Student: The target is the flagellar transcriptional regulator FlhC from Gammaproteobacteria, with this sequence: MKLAAFHQFETAIALLQRGMHVSIVSHITHINPKTLRSLVREIHGKRPVSGQMTSSSGILRTRAVQASASVFAVLYRSSAGSRIFDGIELTDFLAAYDRYLALAGEITQPNTQKIPIDITQAWVIARDIQTGAAYFQSCRRCHIDYLLADDSRTPPSCPICALNKQGASQSVGE

The starting design is a 76-residue minibinder: MSERERLFELALEIARRARARGAERGLDPDLAYQYMGLLQYNRGITVDLDDPDLDEVIDRWVDRMIEILERVERRR

Modelled complex:
């Protein structure tokens, strides 16, 4: 086995261990999907989740998911700078996603539902940032940058402002 | 001002303090703001709005959360 092929195989295992969709791992590593599905069974003890990839607009359906995705997107921009608009450097992407998981663990309560953005969704966001189908928008209220997908509607404020206002209404409005 | 409005304004003030504190530590201010805002939404804020020490309580909480963010950013 050549060194480059061994390196691609190591990369594939790292991505599959994180739960990345086989079709994306195949695209990144050039390894046959059948081989990758066999690896998923070895790593996770079950067959891979069948393909469904959506756009960032499909992912960002709620303000809570948008807020969480924006945390990932800002981490990714902070790690890789303007390079995020030119392509996806895998090392930068993985570092950003691993940091996102660490922060998401601090954000969620220990016994609640899992993280809203999985690694496949994070990859779709990174791809859409590269192509311009997702982008950073400045909030009119607080002026922070948040993630917005290509959509005909631009909300007046970021998901943080929206969620905090929603939370205040829920506390009173019972 | 209603209690609901006071809680909303407090939540924004906490996130703004996190942004400023993050900037002092060399963290991305957009990250610090959004992290703190999402944390507040998911965990909630339980405070006495009339506590004379409210500012100090909030500052301690912001400092704790920014320390966690700083540790995560420095992982390699």
């Amino acid at each position: 086995m050549k060194l480059a092929a061994f390196h691609q195989f190591e990369t594939a295992i790292a991505l599959l261990q994180r739960g990345m969709h086989v079709s994306i791992v195949s695209h990144i590593t050039h390894i046959n999907p059948k081989t990758l599905r066999s690896l998923v069974r070895e790593i996770h003890g079950k067959r891979p989740v069948s393909g469904q990839m959506t756009s960032s607009s499909g992912i960002l359906r709620t303000r809570a998911v948008q807020a969480s995705a924006s945390v990932f997107a800002v981490l990714y921009r902070s790690s890789a700078g303007s390079r995020i608009f030119d392509g996806i450097e895998l090392t930068d992407f993985l570092a950003a996603y691993d940091r996102y998981l660490a922060l998401a663990g601090e954000i969620t309560q220990p016994n609640t539902q899992k993280i809203p953005i999985d690694i496949t969704q994070a990859w779709v966001i990174a791809r859409d940032i590269q192509t311009g189908a997702a982008y950073f928008q400045s909030c009119r209220r607080c002026h922070i940058d948040y993630l917005l997908a290509d959509d005909s509607r631009t909300p007046p404020s970021c998901p943080i402002c929206a969620l905090n206002k929603q939370g205040a209404s829920q506390s009173v409005g019972e | 001002m209603s209690e609901r409005e006071r809680l909303f304004e407090l939540a924004l003030e906490i996130a703004r303090r996190a942004r400023a504190r993050g900037a002092e530590r060399g963290l991305d201010p957009d990250l610090a703001y959004q992290y703190m805002g999402l944390l507040q939404y998911n965990r909630g804020i339980t405070v006495d709005l009339d506590d004379p020490d409210l500012d100090e309580v909030i500052d301690r909480w912001v400092d704790r959360m920014i320390e966690i963010l700083e540790r995560v950013e420095r992982r390699r």

Where do they meet?

Tutor: The binder's second helix lies across FlhC's helical residues Val74, Leu103 and Ile107, strand residue Ile144 and nearby Ile160. Its first helix runs past the target's Arg141 and Asn164, and its third past Arg99 and Glu106. All structures and binding outcomes here are computed; none is measured.

Student: What does Q34L do? The binder's Gln34 touches FlhC's Ile144 and Ile160 and hydrogen-bonds to the Asp145 backbone.

Tutor: Predicted affinity is higher, and this becomes the working design. Leu34 rests against the target's Ser70 and Ile144. In such greasy surroundings, burying a nonpolar side chain probably outweighs the lost hydrogen bond.

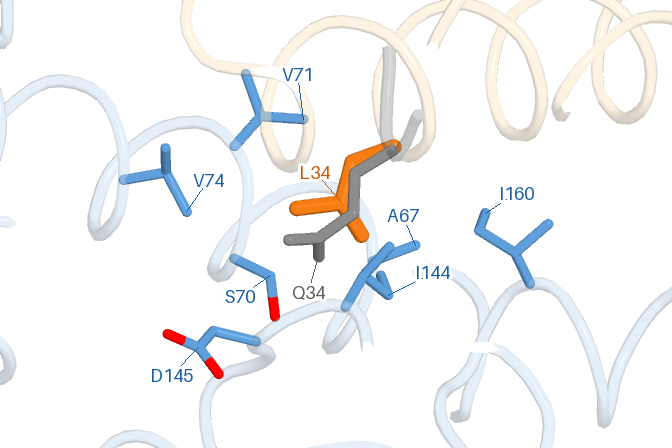
Q34L near FlhC's Ser70, Ile144 and Ile160, with the old side chain gray, the new one orange and target residues blue. Each close-up shows one of several predicted models, with close polar atoms joined by dashes; the text follows the consensus of the predictions, so the two can differ.

Student: And F8Y/Y33K/R71F? Phe8, in the first helix, touches the target's Asn164, Gly167 and Ala168; Tyr33, in the second, covers Cys142, Ile144 and Ile160; Arg71, in the third, has no lasting contact.

Tutor: This variant ranks lower. Tyr8 hydrogen-bonds to FlhC's Arg141 and Phe71 stays clear, while Lys33 loses Ile160. Trading a broad ring for a charged chain over hydrophobic surface may be the cost, but the swaps aren't separated.

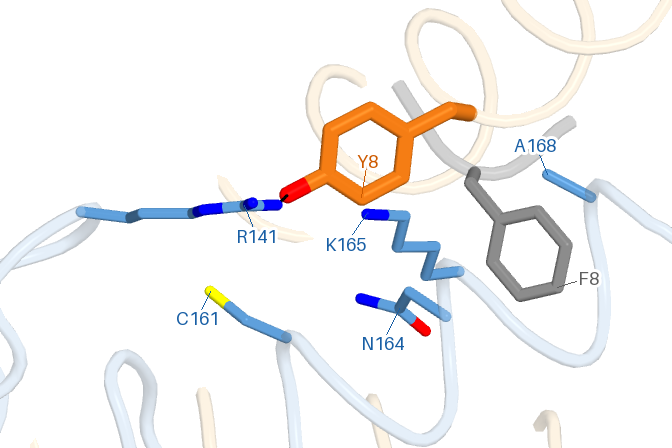
F8Y near FlhC's Arg141, Asn164 and Lys165, with the old binder laid onto the new pose.

Student: What about G37L? Gly37, in the second helix, only grazes the target's Ile160.

Tutor: Predicted affinity is far lower. Leu37 reaches FlhC's Cys142 and Ile160, and its backbone bonds to Asn164, but the binder's Arg19 and Asp28 lose polar contacts. Glycine probably lets the helix sit close, where a larger residue acts as a wedge.

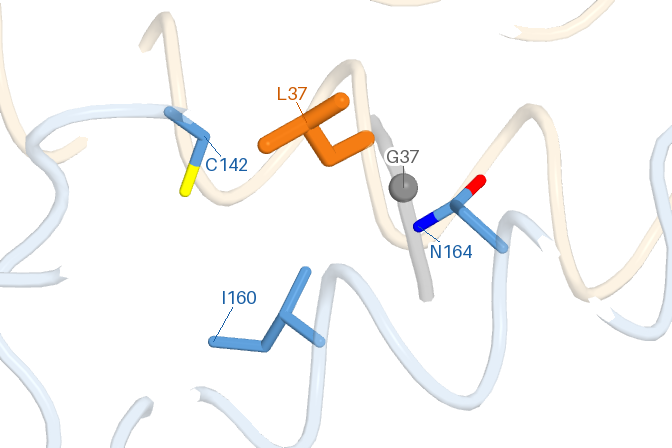
G37L beside FlhC's Cys142, Ile160 and Asn164.

Student: L34F/G37N changes that glycine along with Leu34, which touches the target's Ser70 and Ile144.

Tutor: It is far inferior by the score. Phe34 spreads across more of FlhC, including Ala67, Val71 and Tyr146, and Asn37 meets Ile160. More contact need not mean better fit. Crowding at 37 would explain both glycine replacements, though the ring may contribute here.

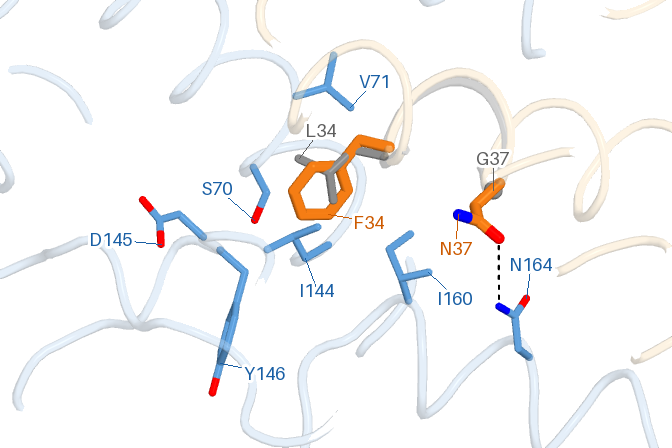
L34F/G37N near FlhC's Ser70, Val71, Tyr146 and Ile160.

Student: How does Y33I fare, given Tyr33's contacts with the target's Cys142, Ile144 and Ile160?

Tutor: It ranks far lower. Ile33 keeps only Ile144. Being hydrophobic seems insufficient: like lysine, isoleucine fails to span the patch the ring covers.

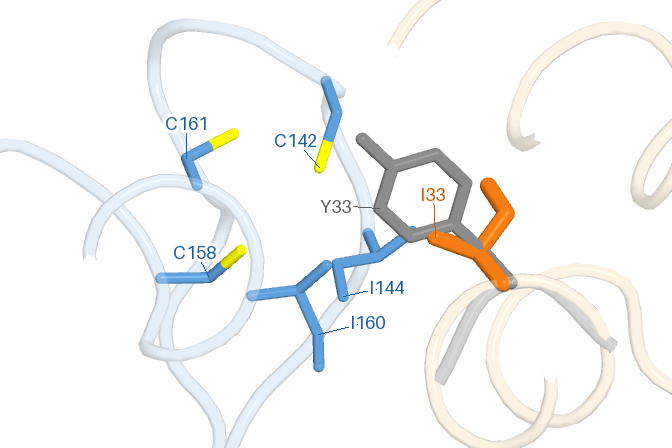
Y33I beside FlhC's Cys142, Ile144 and Ile160.

Student: F8H/D28G replaces Phe8, by the target's Asn164, and the loop residue Asp28, which forms a salt bridge with Arg77.

Tutor: Predicted affinity is about the same, so the working design stays. His8 hydrogen-bonds to the backbone of FlhC's Asn164 and Lys165, while Gly28 loses contact. Either both changes matter little or they cancel.

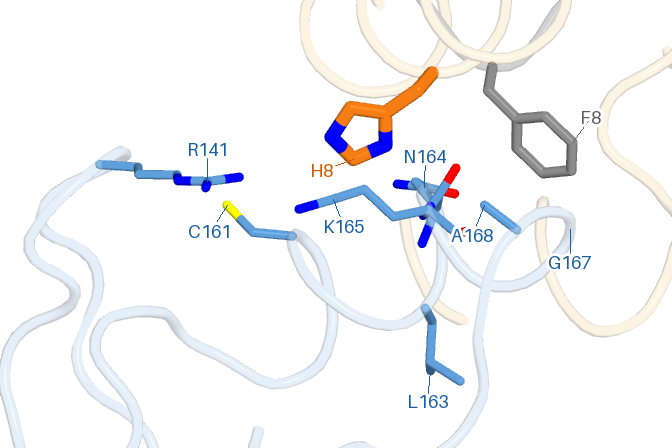
F8H near FlhC's Cys161, Asn164 and Lys165.

Student: What if D28F alone replaces that partner of the target's Arg77?

Tutor: That is inferior by the score. Phe28 leans on FlhC's Ser78, and the binder's Leu38 loses Ser68. The glycine variant also lacks the salt bridge yet holds level, so a bulky ring at this polar edge may be the trouble.

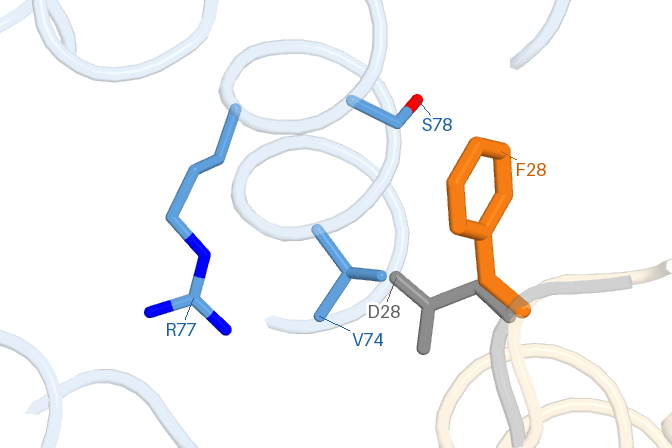
D28F beside FlhC's Val74, Arg77 and Ser78.

Student: What of Y35L/R43F, both in the second helix? Tyr35 touches the target's Leu103 and Ile107; Arg43 touches Gln109 and hydrogen-bonds to the Glu106 backbone.

Tutor: The variant ranks higher, and both swaps are carried forward. Leu35 adds FlhC's Val71, Phe43 lies along Ile107, Thr108 and Gln109, and the binder's Asn42 gains a hydrogen bond to the Ile107 backbone. Snugger nonpolar packing around Ile107 is a plausible reason, with the credit undivided.

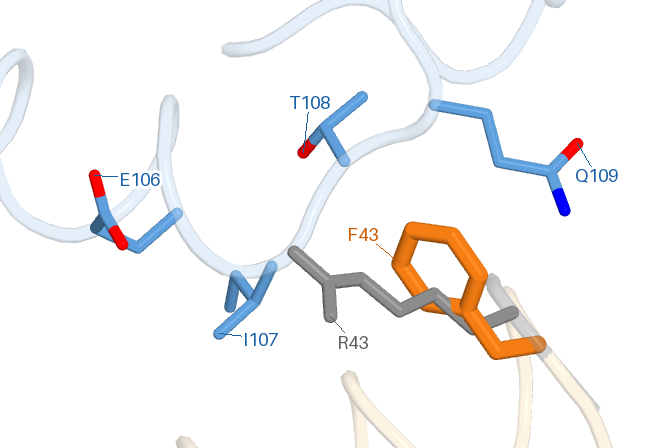
R43F near FlhC's Glu106, Ile107, Thr108 and Gln109.

Student: L7A/L10A/I14V trims the first helix. Leu7 just brushes the target's Ala168 and Val172; Leu10 and Ile14 have no stable contact.

Tutor: It is superior by the score and becomes the working design. None of the new side chains engages FlhC. Elsewhere, the binder's Leu38 regains Ser68 and Asn42 reaches Gln113. The helices may settle differently, but direct contacts don't explain the gain.

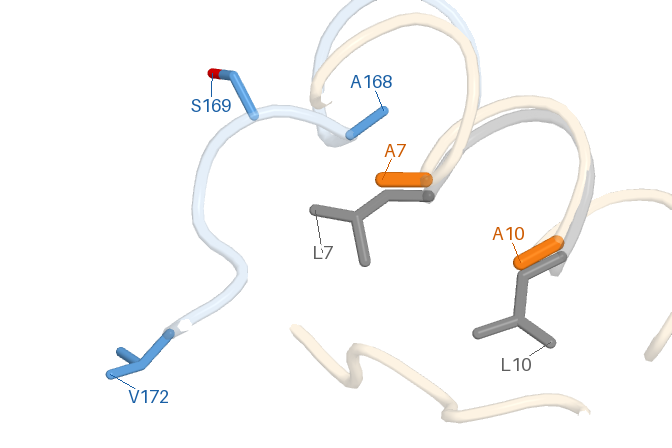
L7A and L10A near FlhC's Ala168, Ser169 and Val172.

Student: And L35D/F43Y/L69Y? Leu35 touches the target's Val71, Leu103 and Ile107, Phe43 the stretch from Ile107 to Gln109, and Leu69, in the third helix, Arg99 and Leu103.

Tutor: Predicted affinity is lower. Asp35 hardly reaches leucine's partners, Tyr43 keeps phenylalanine's, and Tyr69 trades FlhC's Leu103 for Leu75. I suspect the aspartate most, since a charge among hydrophobic residues gives up water without finding a partner, but it isn't isolated.

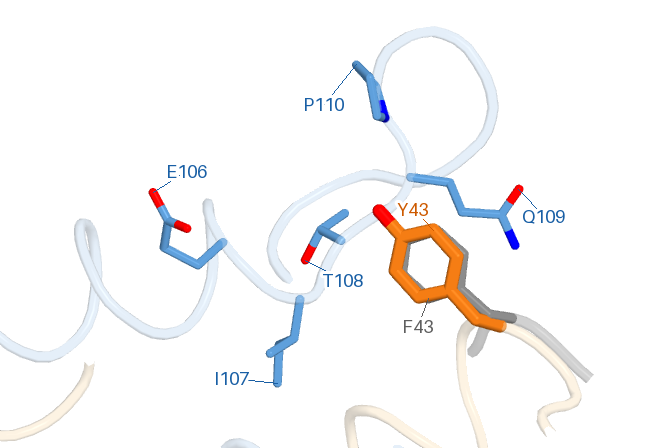
F43Y beside FlhC's Ile107, Thr108 and Gln109.

Student: L35Y/L39E/V72A restores Tyr35 and also changes Leu39, on the target's Ile107, and Val72, against Asp98 and Arg99.

Tutor: This one ranks far lower. Tyr35 misses FlhC's Val71, Glu39 lets go of Ile107, and Ala72 keeps only Arg99. Each swap thins the packing, and the losses probably add up.

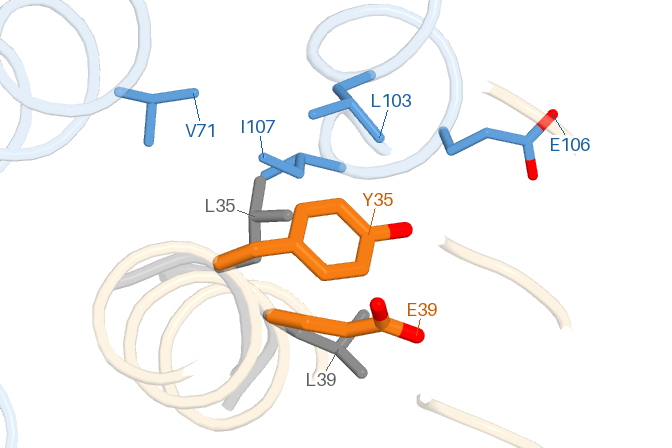
L35Y and L39E near FlhC's Val71, Leu103 and Ile107.

Student: What does E73D do? Glu73, in the third helix, forms a salt bridge with the target's Arg99.

Tutor: The ranking is essentially unchanged, and Glu73 stays. Asp73 makes the same bridge, so the flexible arginine apparently accommodates either length.

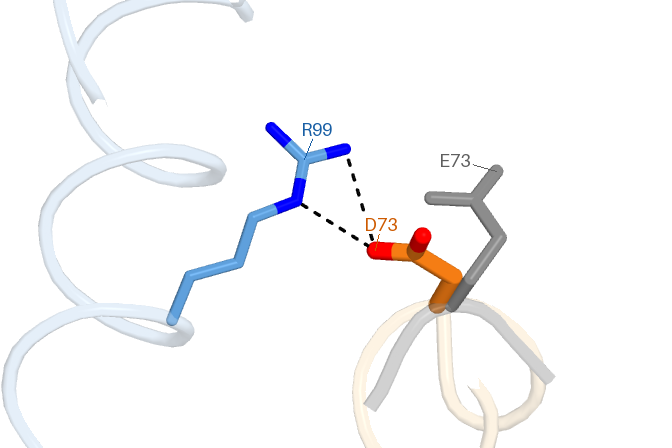
E73D beside FlhC's Arg99.

Student: How about F8E/I68K? Phe8 now touches the target's Arg141, Asn164 and Lys165, and Ile68 touches Ala102, Leu103 and Glu106.

Tutor: It is level by the score and isn't kept. Glu8 retains only FlhC's Lys165, while Lys68 touches Leu103 and forms a salt bridge with Glu106. That pairing may offset lost packing, or these edge positions may simply be tolerant.

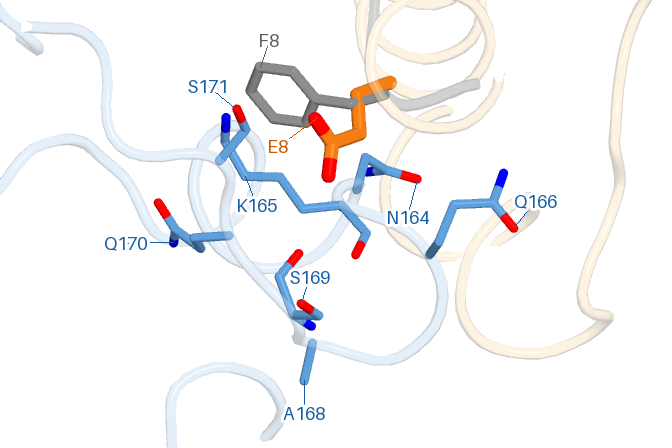
F8E near FlhC's Asn164 and Lys165.

Student: And E3R/E9T/L12I, in the first helix? Glu3 is clear of the target, Glu9 pairs with Arg141, and Leu12 touches Asn164.

Tutor: Predicted affinity barely moves, so the working design stands. Arg3 and Thr9 hold no contact, and Ile12 shifts to FlhC's Cys161. The lost salt bridge seems to be worth little, perhaps because water competes for it.

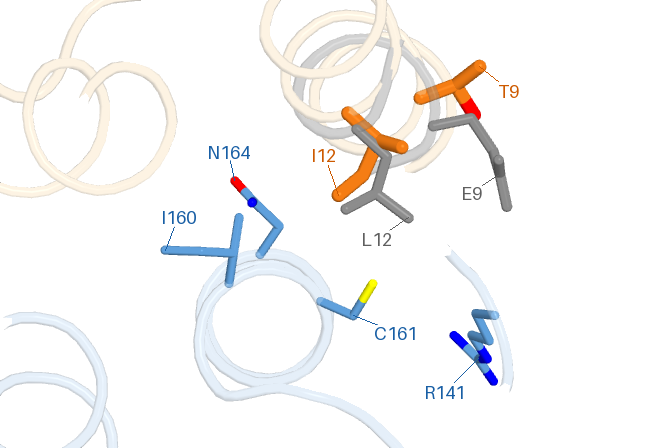
L12I and E9T near FlhC's Arg141, Cys161 and Asn164.

Student: What happens with A7V/L34R/L39F? Ala7 sits away from the target, Leu34 nestles among Ser70, Val71, Ile144 and Ile160, and Leu39 touches Ile107.

Tutor: It ranks far lower, and the predicted pose is too uncertain to read contacts from. Forcing arginine's charge into the hydrophobic pocket at 34 is a likely cause, though the other swaps can't be cleared.

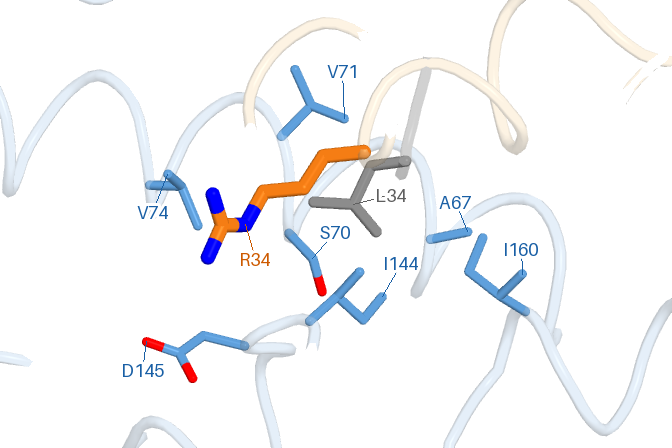
L34R among FlhC's Ser70, Val71, Ile144 and Ile160.

Student: Which design is best overall?

Tutor: The one carrying L7A/L10A/I14V/Q34L/Y35L/R43F, which ranks far higher than the start and has a confidently predicted interface: MSERERAFEAALEVARRARARGAERGLDPDLAYLLMGLLQYNFGITVDLDDPDLDEVIDRWVDRMIEILERVERRR

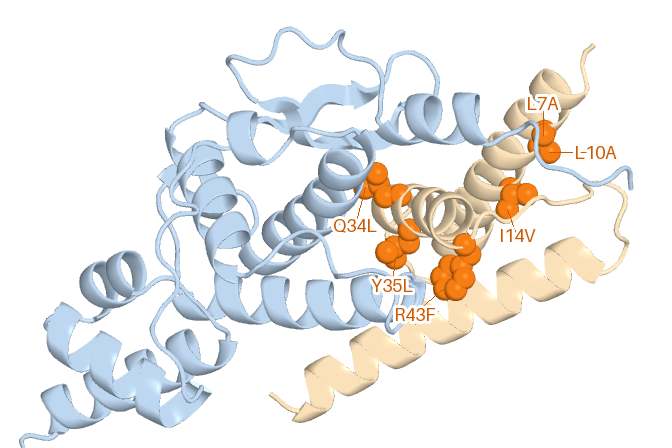
The whole final complex, with FlhC pale blue, the binder pale orange and side chains that differ from the start as orange spheres.

Student: So what does FlhC want from a binder?

Tutor: The predictions favor a closely seated, mostly nonpolar second helix. They prefer Tyr33 spanning the target's Cys142, Ile144 and Ile160, Leu34 in the adjoining pocket, and Gly37 leaving room for Ile160. Leu35, Leu39 and Phe43 around the target's Ile107 also look favorable, though that evidence comes from combined swaps, as does the case for smaller residues at 7, 10 and 14. Binder positions 8, 9, 12, 68 and 73 appear more forgiving, and salt bridges at the edge seem to count for little. The predictions argue against bulk at 37, a ring at 28, losing the ring at 33, and probably charges at 34, 35 or 39.